User: A histidine on one of the target's helices lies beside a largely nonpolar patch, where a designed 88-residue minibinder sits. The target is a Crp/Fnr family transcriptional regulator from Azospirillaceae.

Target sequence: MLGVVRLLEVDPWFAGLPPGCRGWFAAAARKEKLVDGQCVYRAGDPPSGLFRVLSGEVRLVSYPETGRPLTNLAARTGCWFGELSILDGGPRPHDAIAAGRSLVLHIPLADIQAMGRANPALYQHIALLACQQHRATIDHIGLMLLRSPPARLAHVLLRMAGEAPCQQLVRINREELACRIGMPRDRLSRLLEMAEQGGLIRTIHGRIEILNFEGLSSLT

Starting binder: MSDYIREFAEELSDDYTLKEIWEKVFLILLEEFLSDRKIYKKMKKNPGSIDPIVFDKMEDIYFKWRRLLYRIARKYNFDEEYIEILNE

How should I read the results of substitutions in this binder?

Model: All structures and binding effects here are inferred by computation, not measured. Each variant is built on the running best and compared with it.

User: What does D36S do?

Model: It is predicted to strengthen binding and becomes the running best. On binder helix 2, serine keeps aspartate's hydrogen bond to target H134 and its contacts with H134 and I138. Binder W65 gains a hydrogen bond to that histidine, which the smaller, neutral neighbor may encourage.

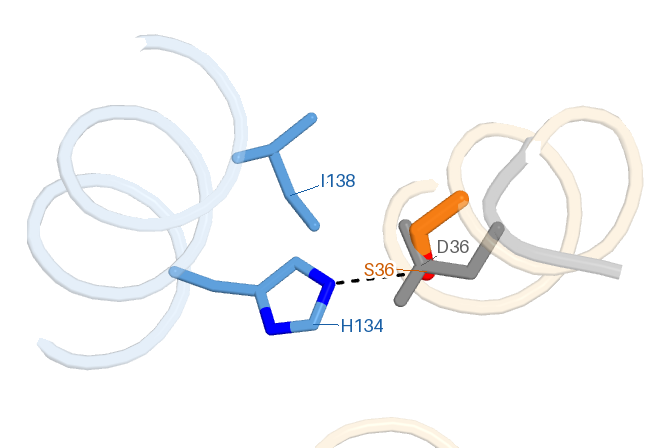
D36S beside target H134 and I138, with the old side chain gray, the new one orange and target residues blue. Only one of the repeated predictions is pictured each time, with dashes for its possible hydrogen bonds; the text follows the consensus of the predictions, so the two can differ.

User: What about L68F, on helix 3?

Model: Predicted binding is essentially unchanged, so leucine stays. Phenylalanine reaches beyond target D88 to L84 and L87, but binder I28 loses target L128, perhaps offsetting the gain.

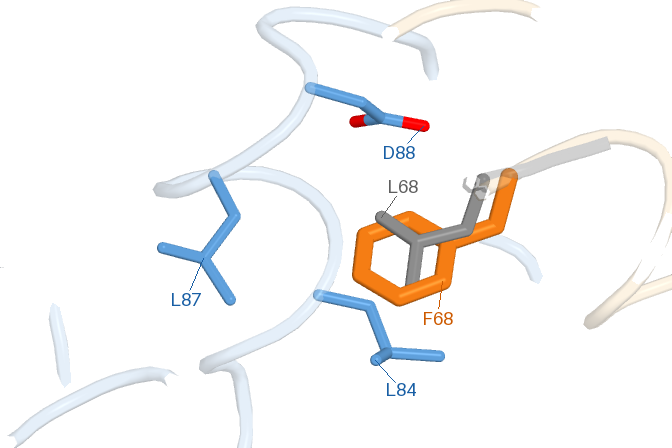
L68F with target L84, L87 and D88.

User: And I21R, on helix 2?

Model: It ranks far lower. Arginine still touches target P120, but binder S36 and W65 lose their hydrogen bonds to target H134, while binder E32 gains one. A long, charged chain against proline may shift the helix.

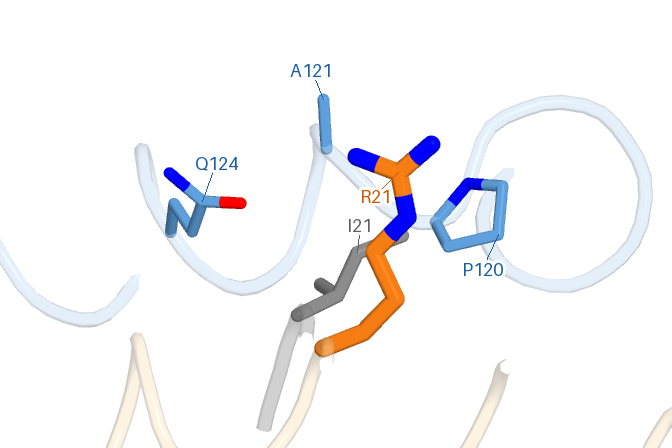
I21R near target P120, A121 and Q124.

User: How does W65L fare?

Model: It is expected to reduce affinity sharply. Tryptophan, on helix 3, lies against target L84, A130, C131 and H134, and with leucine no reliable pose emerges. Leucine is smaller and cannot hydrogen-bond to the histidine, which suggests the indole is an anchor.

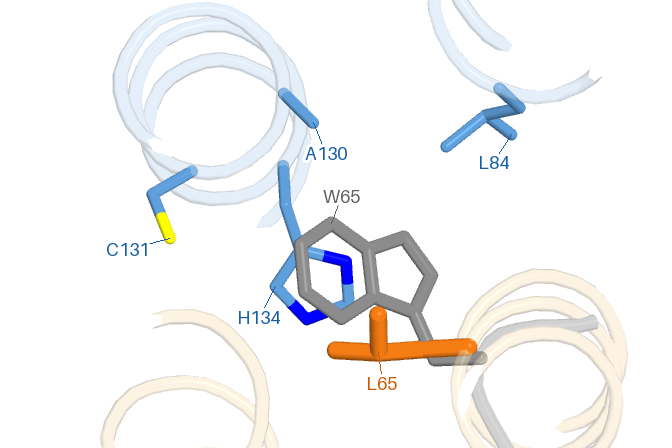
W65L amid target L84, A130, C131 and H134.

User: What happens with I39T+L68Y?

Model: The predicted effect is strongly negative. Binder I39 only grazes target I138, and L68 rests against target D88. The variant has no dependable placement; both substitutions add polarity, but neither can be blamed individually.

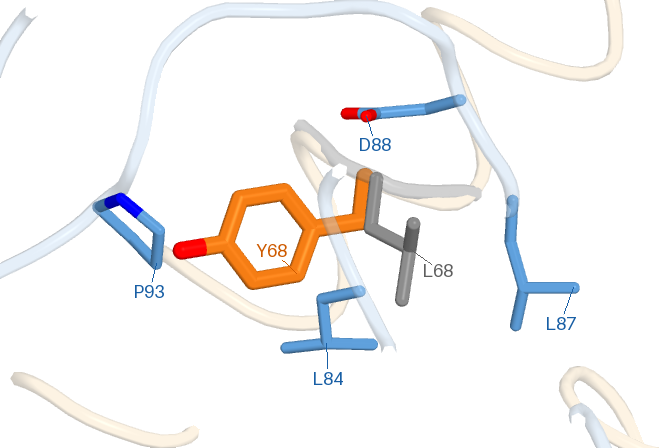
L68Y near target L84, L87, D88 and P93.

User: What of I28F, on helix 2?

Model: Predicted binding is greatly reduced. The ring keeps target A127 and L128 and adds C131, yet binder K24 loses target Q124 and binder K57 loses target M144. Extra bulk may prop the surfaces apart.

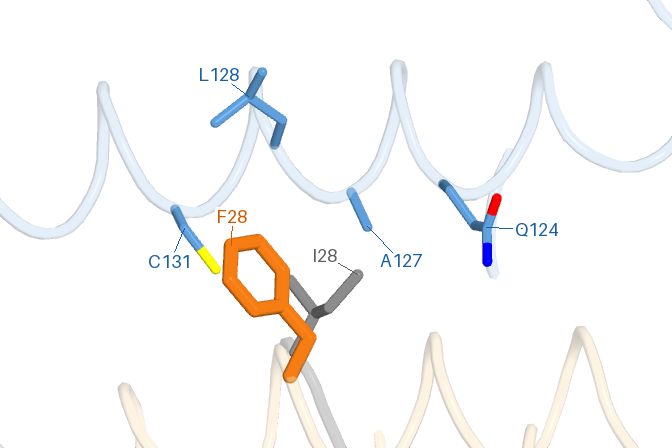
I28F with target Q124, A127, L128 and C131.

User: And I72R, on helix 3?

Model: This variant ranks much lower. Isoleucine nestles against target L87 and D88; arginine hydrogen-bonds to the L87 backbone and touches D88 without forming a salt bridge. As with I21R, target H134 trades its bonds with binder S36 and W65 for one with E32, possibly a poor exchange.

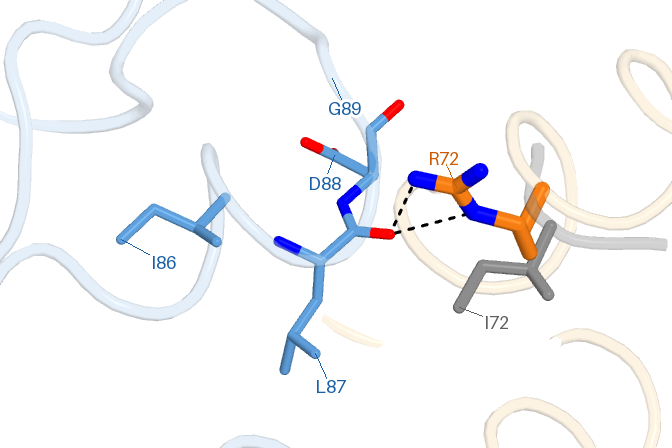
I72R near target I86, L87, D88 and G89.

User: What does L29Y+L68P do?

Model: It is predicted to weaken binding severely. Binder L29 covers target L87 and A127, and L68 meets target D88, but the variant finds no convincing pose. Tyrosine could crowd helix 2 and proline could disrupt helix 3; their effects are not separated.

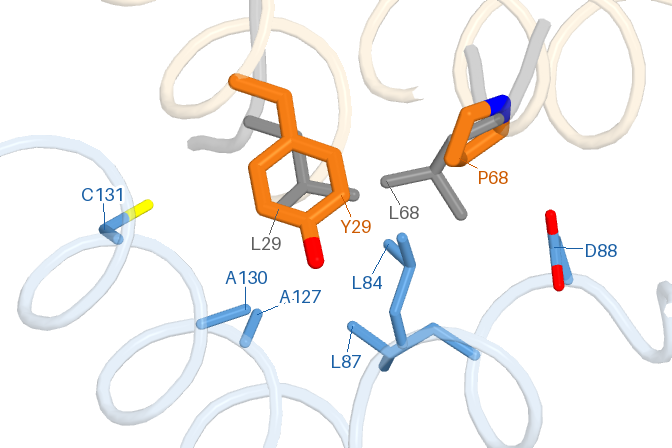
L29Y+L68P near target L84, L87, D88, A127, A130 and C131.

User: How about I5L, on helix 1?

Model: It ranks about the same and is not kept. Isoleucine touches target W24, whereas leucine has no consistent partner, so that contact seems to contribute little.

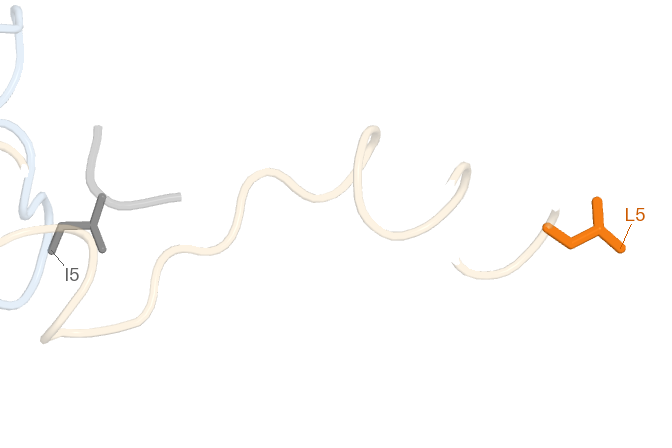
I5L, with the old binder overlaid on the new pose and no target residue near enough to draw.

User: And L12F+M58K?

Model: Expected affinity falls steeply. Binder L12 brushes target N119, while M58 lies against target I138 and I141; after the change, the pose is uncertain. Charge against isoleucines is a plausible cost, though the added ring could also contribute.

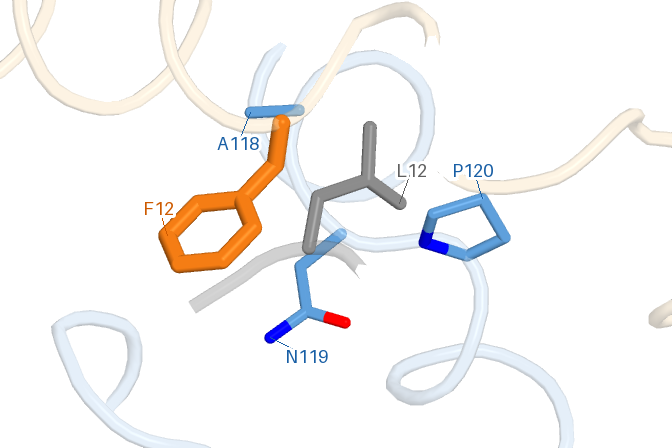
L12F near target A118, N119 and P120.

User: What comes of I21E+W22M?

Model: The predicted effect is large and negative. The binder adopts a different pose: position 21 leaves target P120, and position 22 moves from target L87 and Y123 to L145. The added charge, the lost ring or both may dislodge helix 2.

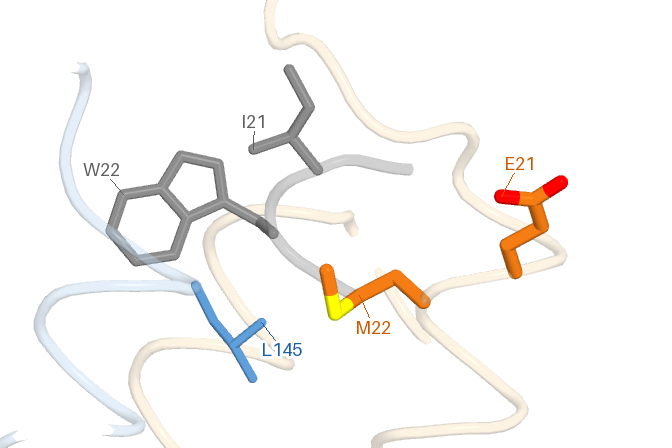
I21E+W22M with target L145, the old binder overlaid on the new pose.

User: What about R71N, on helix 3?

Model: It is expected to enhance affinity and joins D36S in the running best. Arginine's salt bridge to target D88 gives way to a hydrogen bond from asparagine. A short side chain may hold this partner with less loss of flexibility, though the contacts alone do not explain the gain.

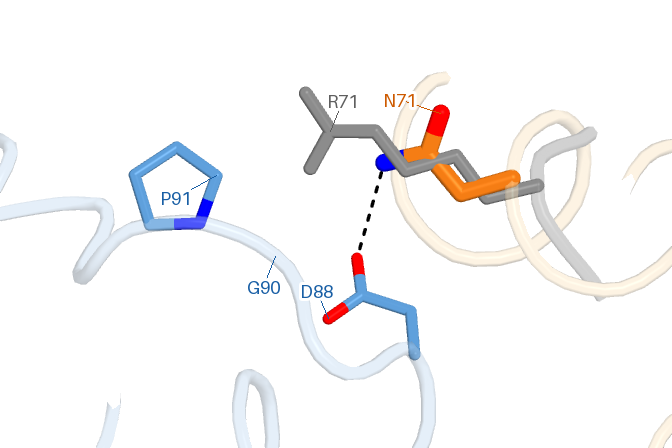
R71N near target D88, G90 and P91.

User: How does L68F do on this background?

Model: It ranks lower, so leucine remains. Leucine now touches target L84 and D88, and the ring adds L87. Binder E32 gains a hydrogen bond to the target R135 backbone, but binder K64 loses its bonds to target S62 and P93, and binder W65 loses target C131. On both backgrounds, the ring seems to gain contact at other residues' expense.

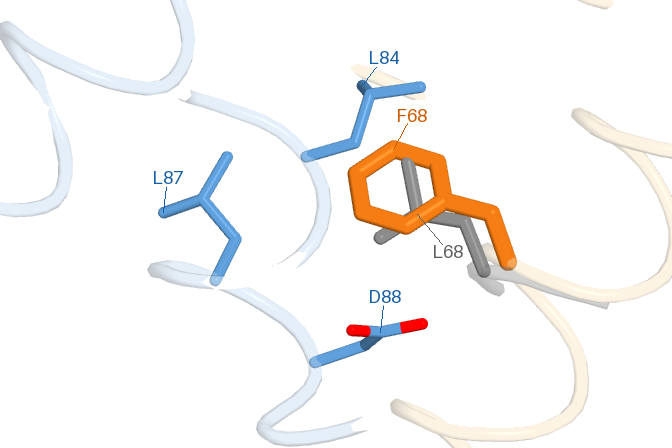
L68F beside target L84, L87 and D88.

User: And I21R on this background?

Model: Predicted binding is again greatly reduced. Isoleucine rests on target P120, while arginine leaves no trustworthy pose. Every charged replacement here fares badly, suggesting a preference for a nonpolar residue.

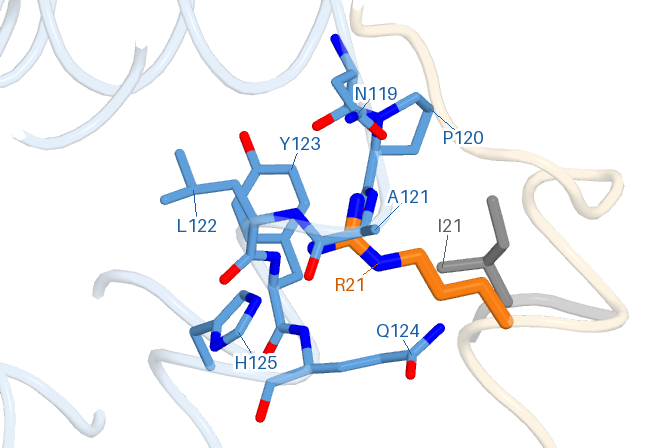
I21R overlaid on the earlier design's pose, near target P120, Y123 and Q124.

User: What does M43H do, on helix 2?

Model: It ranks far lower. Histidine sits against target L145, which methionine only skims, but binder K57, M58 and K64 lose their contacts with target M144, I138 and the P93 backbone, respectively. The rigid ring may displace helix 3.

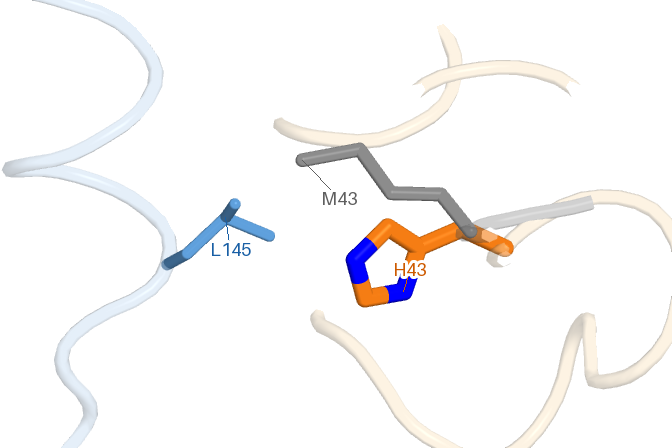
M43H beside target L145.

User: What about K57M+K64I, both on helix 3?

Model: The predicted effect is positive, and both enter the running best. Methionine keeps target L70 and I141, giving up M144 and a hydrogen bond to the T71 backbone. Isoleucine gives up hydrogen bonds to target S62 and the P93 backbone, but still touches P93 and adds H94. Binder D56 also loses target L70. Nonpolar chains may suit these surfaces because they avoid burying charge, though the credit belongs to the pair.

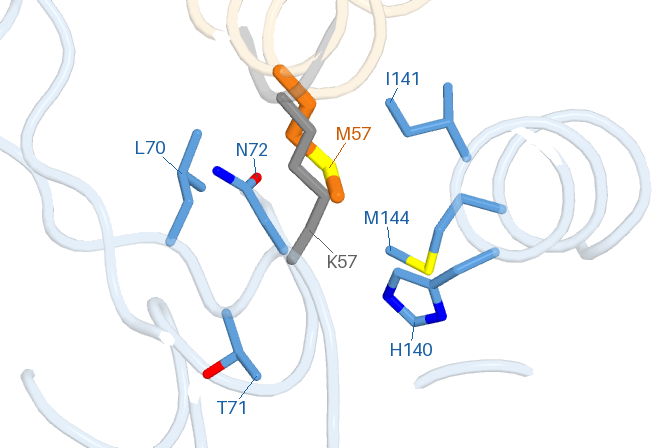
K57M near target L70, T71, N72, I141 and M144.

User: And E84D, on helix 4?

Model: Predicted binding is about unchanged, so glutamate stays. Neither acid makes a lasting target contact, and a new contact between binder M57 and target N72 brings no evident benefit.

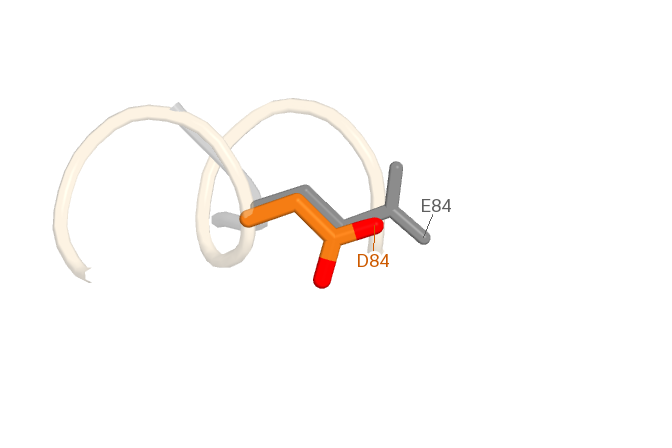
E84D, with no target residue close enough to draw.

User: Which design is best overall, and what does this target want?

Model: D36S+K57M+K64I+R71N ranks far higher than the start, with a confidently predicted interface.

Final binder: MSDYIREFAEELSDDYTLKEIWEKVFLILLEEFLSSRKIYKKMKKNPGSIDPIVFDMMEDIYFIWRRLLYNIARKYNFDEEYIEILNE

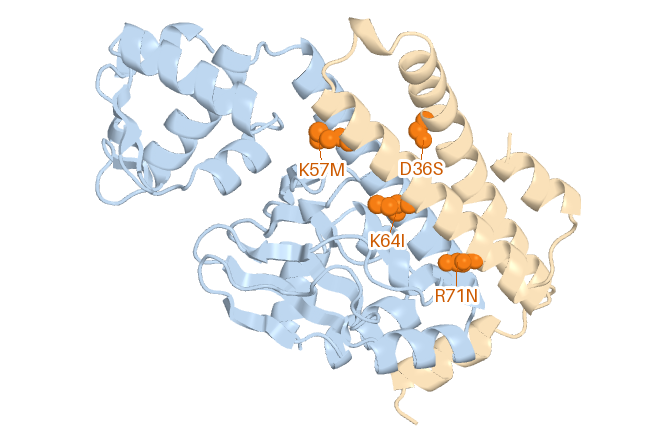
The final complex, with the target pale blue, the binder pale orange and side chains that differ from the start as orange spheres.

The predictions favor a nonpolar face on binder helices 2 and 3. At its center, tryptophan at 65 covers target L84, A130 and C131 and shares H134 with a small, neutral hydrogen-bonding residue at 36. Aliphatic binder residues suit 21 against target P120, 28 against A127 and L128, and 68 and 72 beside D88. Binder W22, L29 and M58 extend this face, though they are changed only in pairs.

Nonpolar residues at binder 57 and 64 are favored together, as is asparagine at 71 facing target D88. Binder F8 against target M115, E32's salt bridge to target R135 and D60's hydrogen bonds to target S62 and N72 persist but are untested.

The predictions argue against arginine at binder 21 or 72, leucine at 65, and rings at 28, 43 or 68. At this site, an extra local contact is not expected to help if it disturbs the fit elsewhere.